# Editing a nanobody against RaiA

The target was the ribosome-associated translation inhibitor RaiA from Lentisphaerota: MDIIVSARHFDLSEALKVQAENAAHAALDDLTLKISSVRVVLDIQKNVHKADVVVAIKNNLVSASAETVGDMNKSIVDALDKAGVQARKYLEKKQDHRDRDSIKEDAPAAE

The starting binder was this nanobody: QVQLVESGGGLVQPGRSLRLSCAASGYTISSSLMAWYRQAPGKQRELVASILDEDFIVYADSVKGRFTISRDNGKNTVYLQMNSLKPEDTAVYYCNVNLKDYWGQGTQVTVSS

The predicted pose of the binder on its target:
Amino acid sequence: MDIIVSARHFDLSEALKVQAENAAHAALDDLTLKISSVRVVLDIQKNVHKADVVVAIKNNLVSASAETVGDMNKSIVDALDKAGVQARKYLEKKQDHRDRDSIKEDAPAAE
Amino acid sequence: QVQLVESGGGLVQPGRSLRLSCAASGYTISSSLMAWYRQAPGKQRELVASILDEDFIVYADSVKGRFTISRDNGKNTVYLQMNSLKPEDTAVYYCNVNLKDYWGQGTQVTVSS
Repeated sequence: MDIIVSARHFDLSEALKVQAENAAHAALDDLTLKISSVRVVLDIQKNVHKADVVVAIKNNLVSASAETVGDMNKSIVDALDKAGVQARKYLEKKQDHRDRDSIKEDAPAAE
Repeated sequence: QVQLVESGGGLVQPGRSLRLSCAASGYTISSSLMAWYRQAPGKQRELVASILDEDFIVYADSVKGRFTISRDNGKNTVYLQMNSLKPEDTAVYYCNVNLKDYWGQGTQVTVSS
């Protein structure tokens, strides 16, 4: 599973990159054979610390985001935990065969 | 308000190419996750390709090596170059931004001999 971390509007430190990578492993490692890539985009505007996560899982995408005032680590952990929940729901639904009215849940169910 | 307009579809023979366009207005796509989805009659809408930047480009297995997604930020437009088209590629193709639950009319692609 490839994890790509980047930042907008600030310089990404090695420490923060490692924190984001560790949080991705904690949230997603049990799905690693099904996940091709994880994109984590971090952003700071004023005092809002935002993490956006996109996960490529089989032939689908899931996404989640979280933001805090000044606590980027919490934003990262929360966004990745939400993305993990969405990824697991997608995999469970794919096994369930109840799929004809659920395109929204297959692709864009962010948050 | 966001408007996404898909175009470039048509009826073509197997093995031919088409280029789809998605023009965005009311929204700047340069830092957005852009995606193409398709829906065949009686099937669910499925991901075809997506692009966030040069480091995050995703293709469905069924189109890898045949389709190429790209973005022109100057024209605020996303493209899908579809080569070596097969009858199974027949569908309505939709453009999407940031995985939002917003869908336009799409553009019909029909591959038939």

The site lay mostly on the target's β-strands, where the hydrophobic Val54, Ala56 and Leu61 sat near the positively charged Arg39. The target's Arg8 and a loop residue, Asn59, also met the binder. Residues are numbered sequentially along each chain, not by an antibody scheme.

All structures and binding effects here came from computation rather than measurement. Each candidate was built on, and compared with, the best design so far, called the parent sequence.

Candidate 1. S31T changed a CDR1 serine whose backbone hydrogen-bonded to the target's Arg8. It had essentially no effect on predicted binding, and the parent sequence stayed. Thr31 kept the bond and added some contact with Arg8, but a backbone bond needs no particular side chain, and one extra methyl apparently offered little.

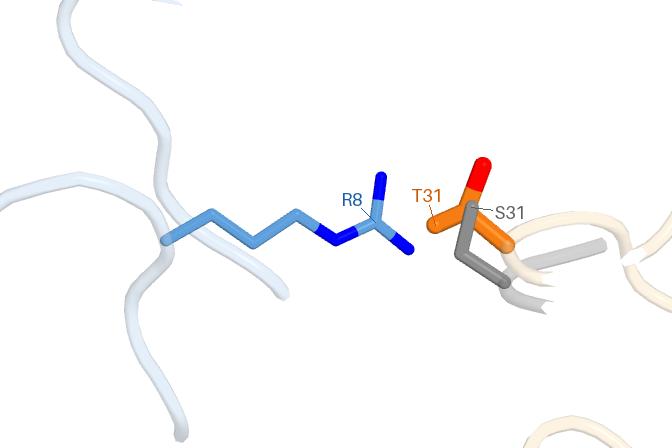
S31T beside the target's Arg8, with the old side chain in gray, the new one in orange and target residues in blue. The close-ups each come from a single predicted structure, whose polar contacts are dashed; a bond that most other predictions lack is treated as absent in the text.

Candidate 2. N98P replaced a CDR3 asparagine that had no steady contact with the target. The way I see it, this was a predicted gain for binding, and it was carried forward. Pro98 rested against the target's Leu61, and the pose shifted: the binder's Leu33 also reached Leu61, its Asp61 formed a salt bridge with the target's Lys58, and its Leu99 left Leu61 and Val62 for the target's Asp52. Proline's nonpolar ring probably suited the leucine and may have stiffened the loop.

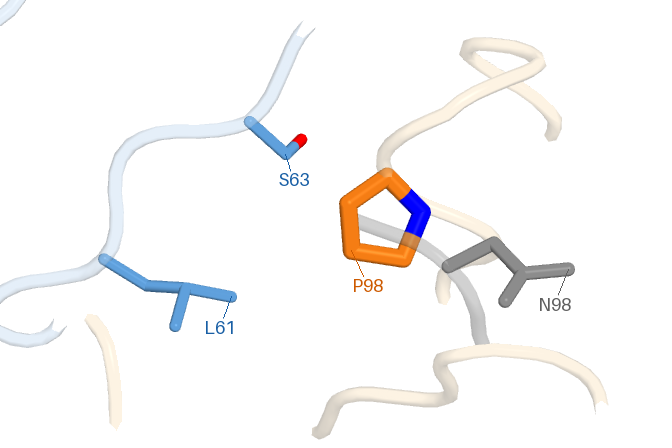
N98P with the target's Leu61 and Ser63.

Candidate 3. S31G+S50N changed two serines that now only grazed the target, Ser31 at Arg8 and Ser50, in CDR2, at Leu61. What the pair did to predicted binding was weaken it sharply. No reliable complex emerged. Glycine may have loosened CDR1, or asparagine crowded Leu61, but such faint original contacts explained little.

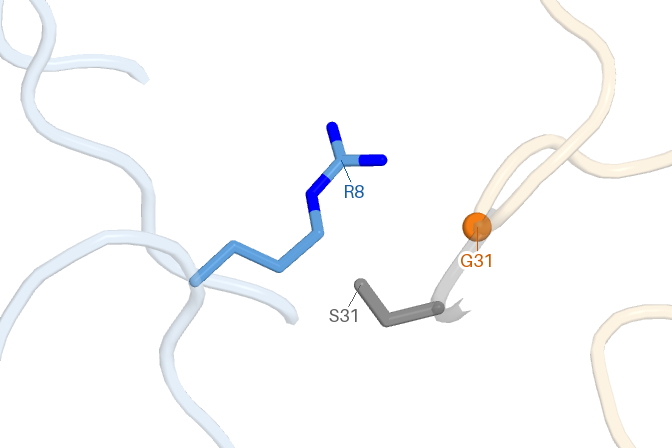
S31G near the target's Arg8.

Candidate 4. P98N+L99I removed the proline touching the target's Leu61 and the leucine touching its Asp52, Ser63 and Ala64. Placed in the parent sequence, these edits shifted predicted binding very unfavorably. Asn98 held no steady contact, Ile99 touched Leu61 and Ser63, and the pose moved, losing the salt bridge to the target's Lys58. Giving up the proline probably hurt, and isoleucine's branch near the backbone may have added to the cost.

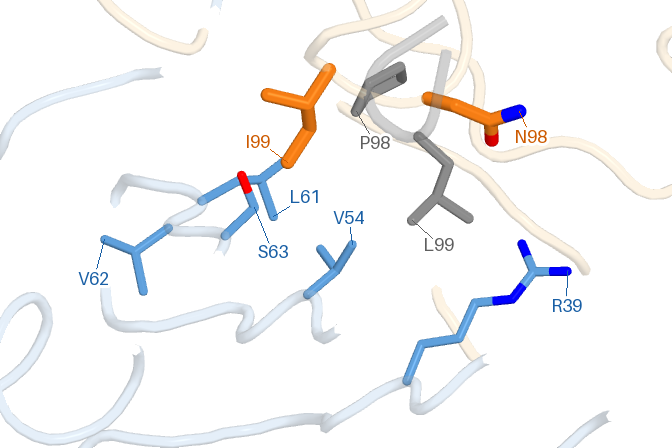
P98N+L99I with the target's Val54, Leu61 and Ser63, the old binder laid onto the new pose.

Candidate 5. D53Y+L99M replaced the CDR2 aspartate that formed a salt bridge with the target's Arg39, along with the leucine against its Asp52, Ser63 and Ala64. This binder was predicted to bind much more loosely, and it could not be placed with confidence. Tyrosine cannot supply the lost negative charge, a plausible cause, though the more flexible methionine may have contributed.

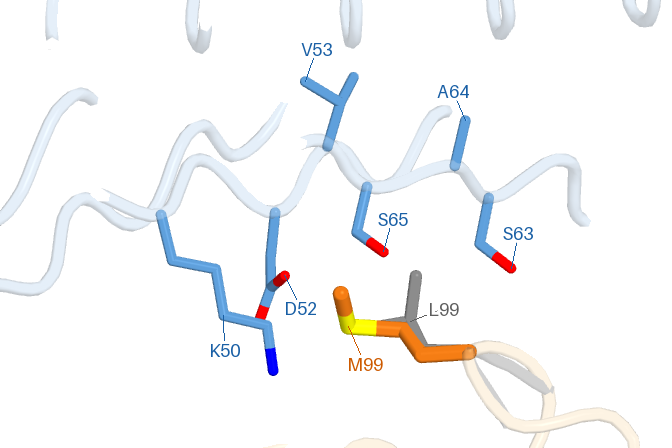
L99M near the target's Asp52, Ser63 and Ala64, laid onto the parent sequence's pose.

Candidate 6. L33I altered a CDR1 leucine lying against the target's Val54 and Leu61. It greatly weakened predicted binding. Ile33 kept only Val54. In the shifted pose, the binder's Phe56 lost Val54 and its Asp61 lost its bonds to Lys58 and Asn59, although the framework's Tyr37 gained hydrogen bonds to the target's Asn60 and Leu61 backbone. Leucine and isoleucine are isomers, so shape seemed to matter here beyond hydrophobicity.

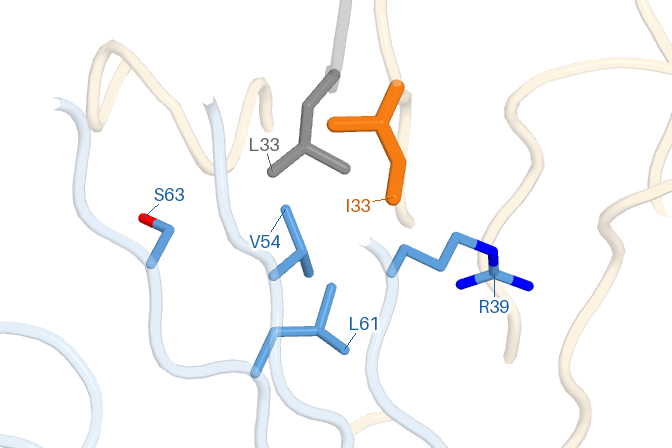
L33I with the target's Arg39, Val54 and Leu61.

Candidate 7. S31E+K100E changed the serine skimming the target's Arg8 and a CDR3 lysine close to the target's like-charged Lys50. I read the pair as a predicted gain, and both edits entered the parent sequence. Glu31 made a salt bridge and a backbone hydrogen bond with Arg8, while Glu100 had no steady contact. Adding an attraction and removing a repulsion could each have helped, and this candidate did not separate them.

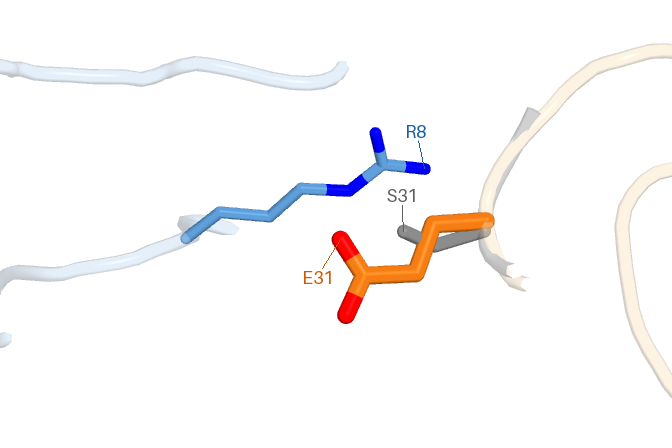
S31E with the target's Arg8.

Candidate 8. E31K+L33G reversed the charge paired with the target's Arg8 and removed the side chain covering its Val54 and Leu61. The predicted effect was to weaken binding severely. Lys31 kept only the backbone bond, Gly33 had no lasting contact, and the binder's Phe56 lost both Val54 and Leu61. Charge repulsion and a gap over the hydrophobic patch were both likely costs, which the reappearing Tyr37 hydrogen bonds did not offset.

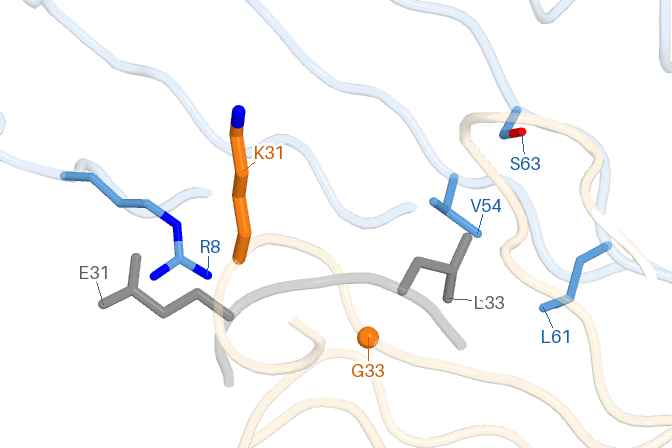
E31K+L33G with the target's Arg8, Val54 and Leu61.

Candidate 9. F56E replaced the CDR2 phenylalanine that lay across the target's Arg39, Val54 and Leu61. In the parent sequence, it shifted predicted binding strongly for the worse, leaving no dependable pose. An acid near Arg39 might sound attractive, but it probably put a charge against hydrophobic side chains that the ring had covered.

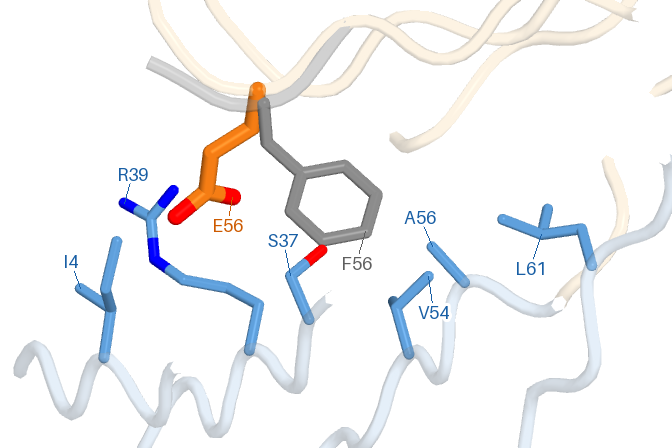
F56E near the target's Arg39, Val54 and Leu61, laid onto the parent sequence's pose.

Candidate 10. E31Y+L52H changed the glutamate paired with the target's Arg8 and a CDR2 leucine leaning on its Arg39. This version was expected to bind far more loosely, and its position on the target was uncertain. Tyrosine could not keep the salt bridge, and the more polar histidine may have fitted poorly along Arg39. Either could have been responsible.

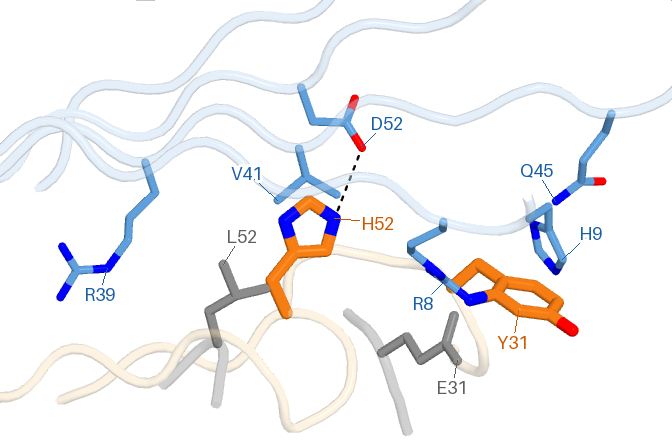
E31Y+L52H with the target's Arg8 and Arg39.

Candidate 11. S32A+L33F changed a CDR1 serine with no steady target contact and the leucine on the target's Val54 and Leu61. The pair improved predicted binding and was kept. Ala32 stayed out of contact, while Phe33 spanned Arg39, Val41 and Val54. The pose shifted, bringing in the Tyr37 hydrogen bonds and a backbone bond from the binder's Leu47 to the target's Asn59, while the binder's Phe56 left Leu61 and its Asp61 left Asn59. The broad ring was the likelier contributor, though it was not tested alone.

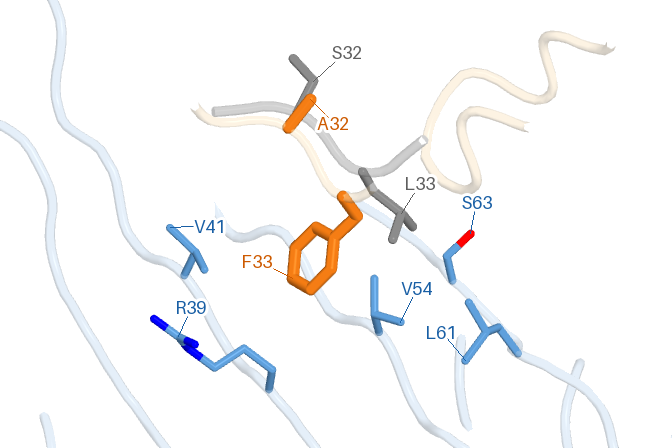
S32A+L33F with the target's Arg39, Val41 and Val54.

Candidate 12. D53Q+D55F replaced two CDR2 aspartates, the first paired with the target's Arg39 and the second just brushing its Ile4 and Arg39. As I see it, this was a large predicted loss. No convincing pose remained. Both edits removed negative charge near Arg39, and as in candidate 5, the lost Asp53 salt bridge was a suspect without being isolated.

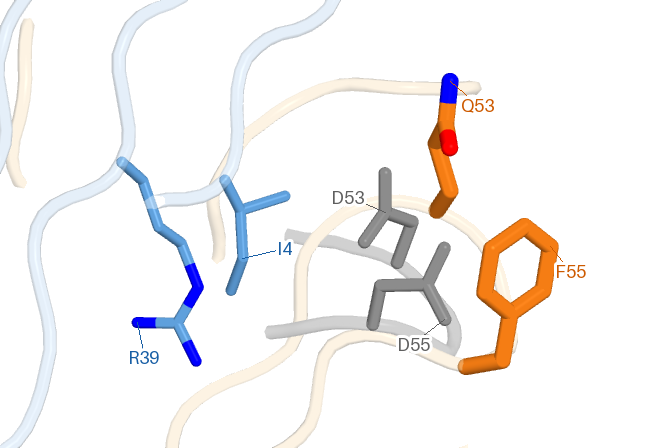
D53Q+D55F with the target's Ile4 and Arg39.

Candidate 13. S50G+L99N changed the serine now resting on the target's Leu61 and the leucine touching its Asp52, Val54, Ser63 and Ala64. What this did to computed binding was weaken it greatly. Gly50 hardly reached Leu61, Asn99 made only a hydrogen bond to Ser63, and the binder's Pro98 slipped off Leu61 as the pose moved. One polar bond was apparently a poor trade for so much close packing.

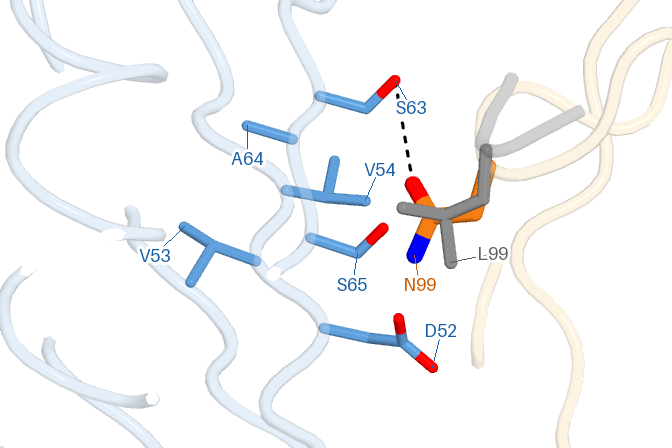
L99N with the target's Asp52, Val54, Ser63 and Ala64.

Candidate 14. P98T replaced the proline that touched the target's Leu61 and hydrogen-bonded through its backbone to Ser63. Placed in the parent sequence, it shifted predicted binding unfavorably. The pose changed, and Thr98 only skimmed Val54, Leu61 and Ser63. Proline had now outperformed both asparagine and threonine, suggesting that its rigid ring held CDR3 against this strand.

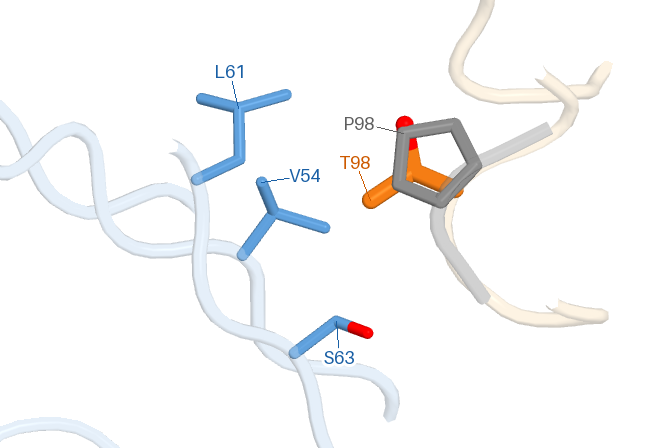
P98T with the target's Val54, Leu61 and Ser63, the old binder laid onto the new pose.

Candidate 15. I57L+V58I changed a CDR2 isoleucine with no steady target contact and a valine lying against the target's Ala56. This binder was predicted to bind more tightly and became the parent sequence. Leu57 still made no steady contact, Ile58 stayed on Ala56, and the framework's Glu46 reached the target's Asn59. An extra carbon may have filled the space beside Ala56, but the contacts changed too little to say.

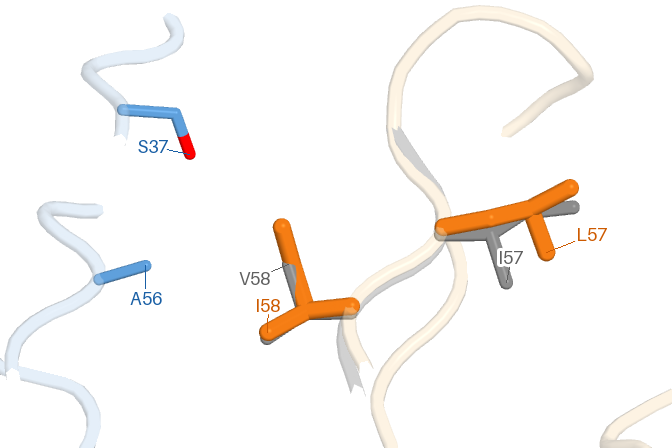
I57L+V58I with the target's Ser37 and Ala56.

Candidate 16. I58W replaced that isoleucine on the target's Ala56. It weakened predicted binding sharply, and no trustworthy pose was found. Valine and isoleucine had both fitted here, so tryptophan's double ring was probably too large.

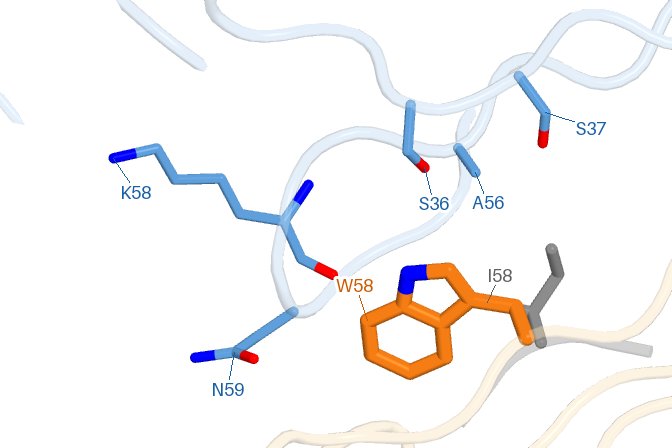
I58W with the target's Ser37, Ala56 and Lys58.

Candidate 17. E31T+F33L changed the glutamate paired with the target's Arg8 and the ring spanning its Arg39, Val41 and Val54. I count this as a predicted loss, and the parent sequence stayed. Thr31 kept only the backbone bond and Leu33 only Val54. The pose shifted, restoring bonds from the binder's Asp61 to Lys58 and Asn59 but dropping those from Tyr37. The missing salt bridge and smaller footprint could both have counted.

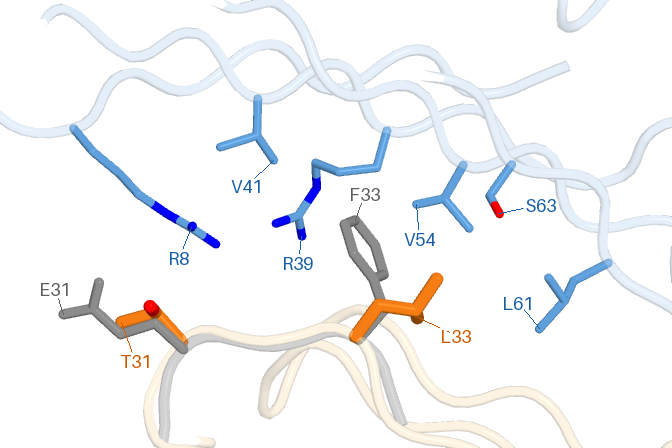
E31T+F33L with the target's Arg8, Arg39, Val41 and Val54.

The best design was candidate 15: QVQLVESGGGLVQPGRSLRLSCAASGYTISEAFMAWYRQAPGKQRELVASILDEDFLIYADSVKGRFTISRDNGKNTVYLQMNSLKPEDTAVYYCNVPLEDYWGQGTQVTVSS

It carried S31E+S32A+L33F+I57L+V58I+N98P+K100E, had a confidently modelled interface, and was predicted to bind far better than the start.

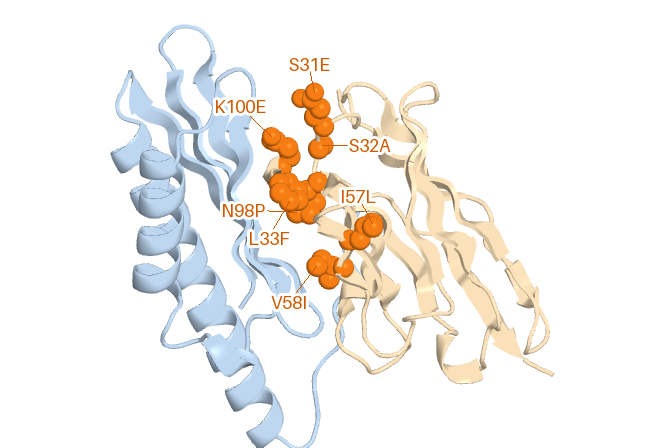
The final complex, with the target pale blue, the binder pale orange and side chains that differ from the start as orange spheres.

For this target, the predictions favored well-fitted nonpolar side chains flanked by acids. On the binder, that meant Phe33 and Phe56 over the target's Val54 and Arg39, Leu52 along Arg39, a modest aliphatic residue such as Ile58 on Ala56, Pro98 on Leu61, and Leu99 by Val54, Ser63 and Ala64. The binder's Glu31 and Asp53 supplied the charges opposite the target's Arg8 and Arg39. Framework residues Tyr37 and Leu47 held the target's Asn59 to Leu61 stretch, although the Tyr37 bonds also appeared in poorly faring candidates.

On single edits, the predictions argued against isoleucine at binder position 33, an acid at 56, great bulk at 58 and replacing Pro98. Less certainly, because the edits came in pairs, they disfavored losing the acids at 31 and 53, replacing Ser50, Leu52 or Leu99, and keeping a lysine at 100 near the target's Lys50.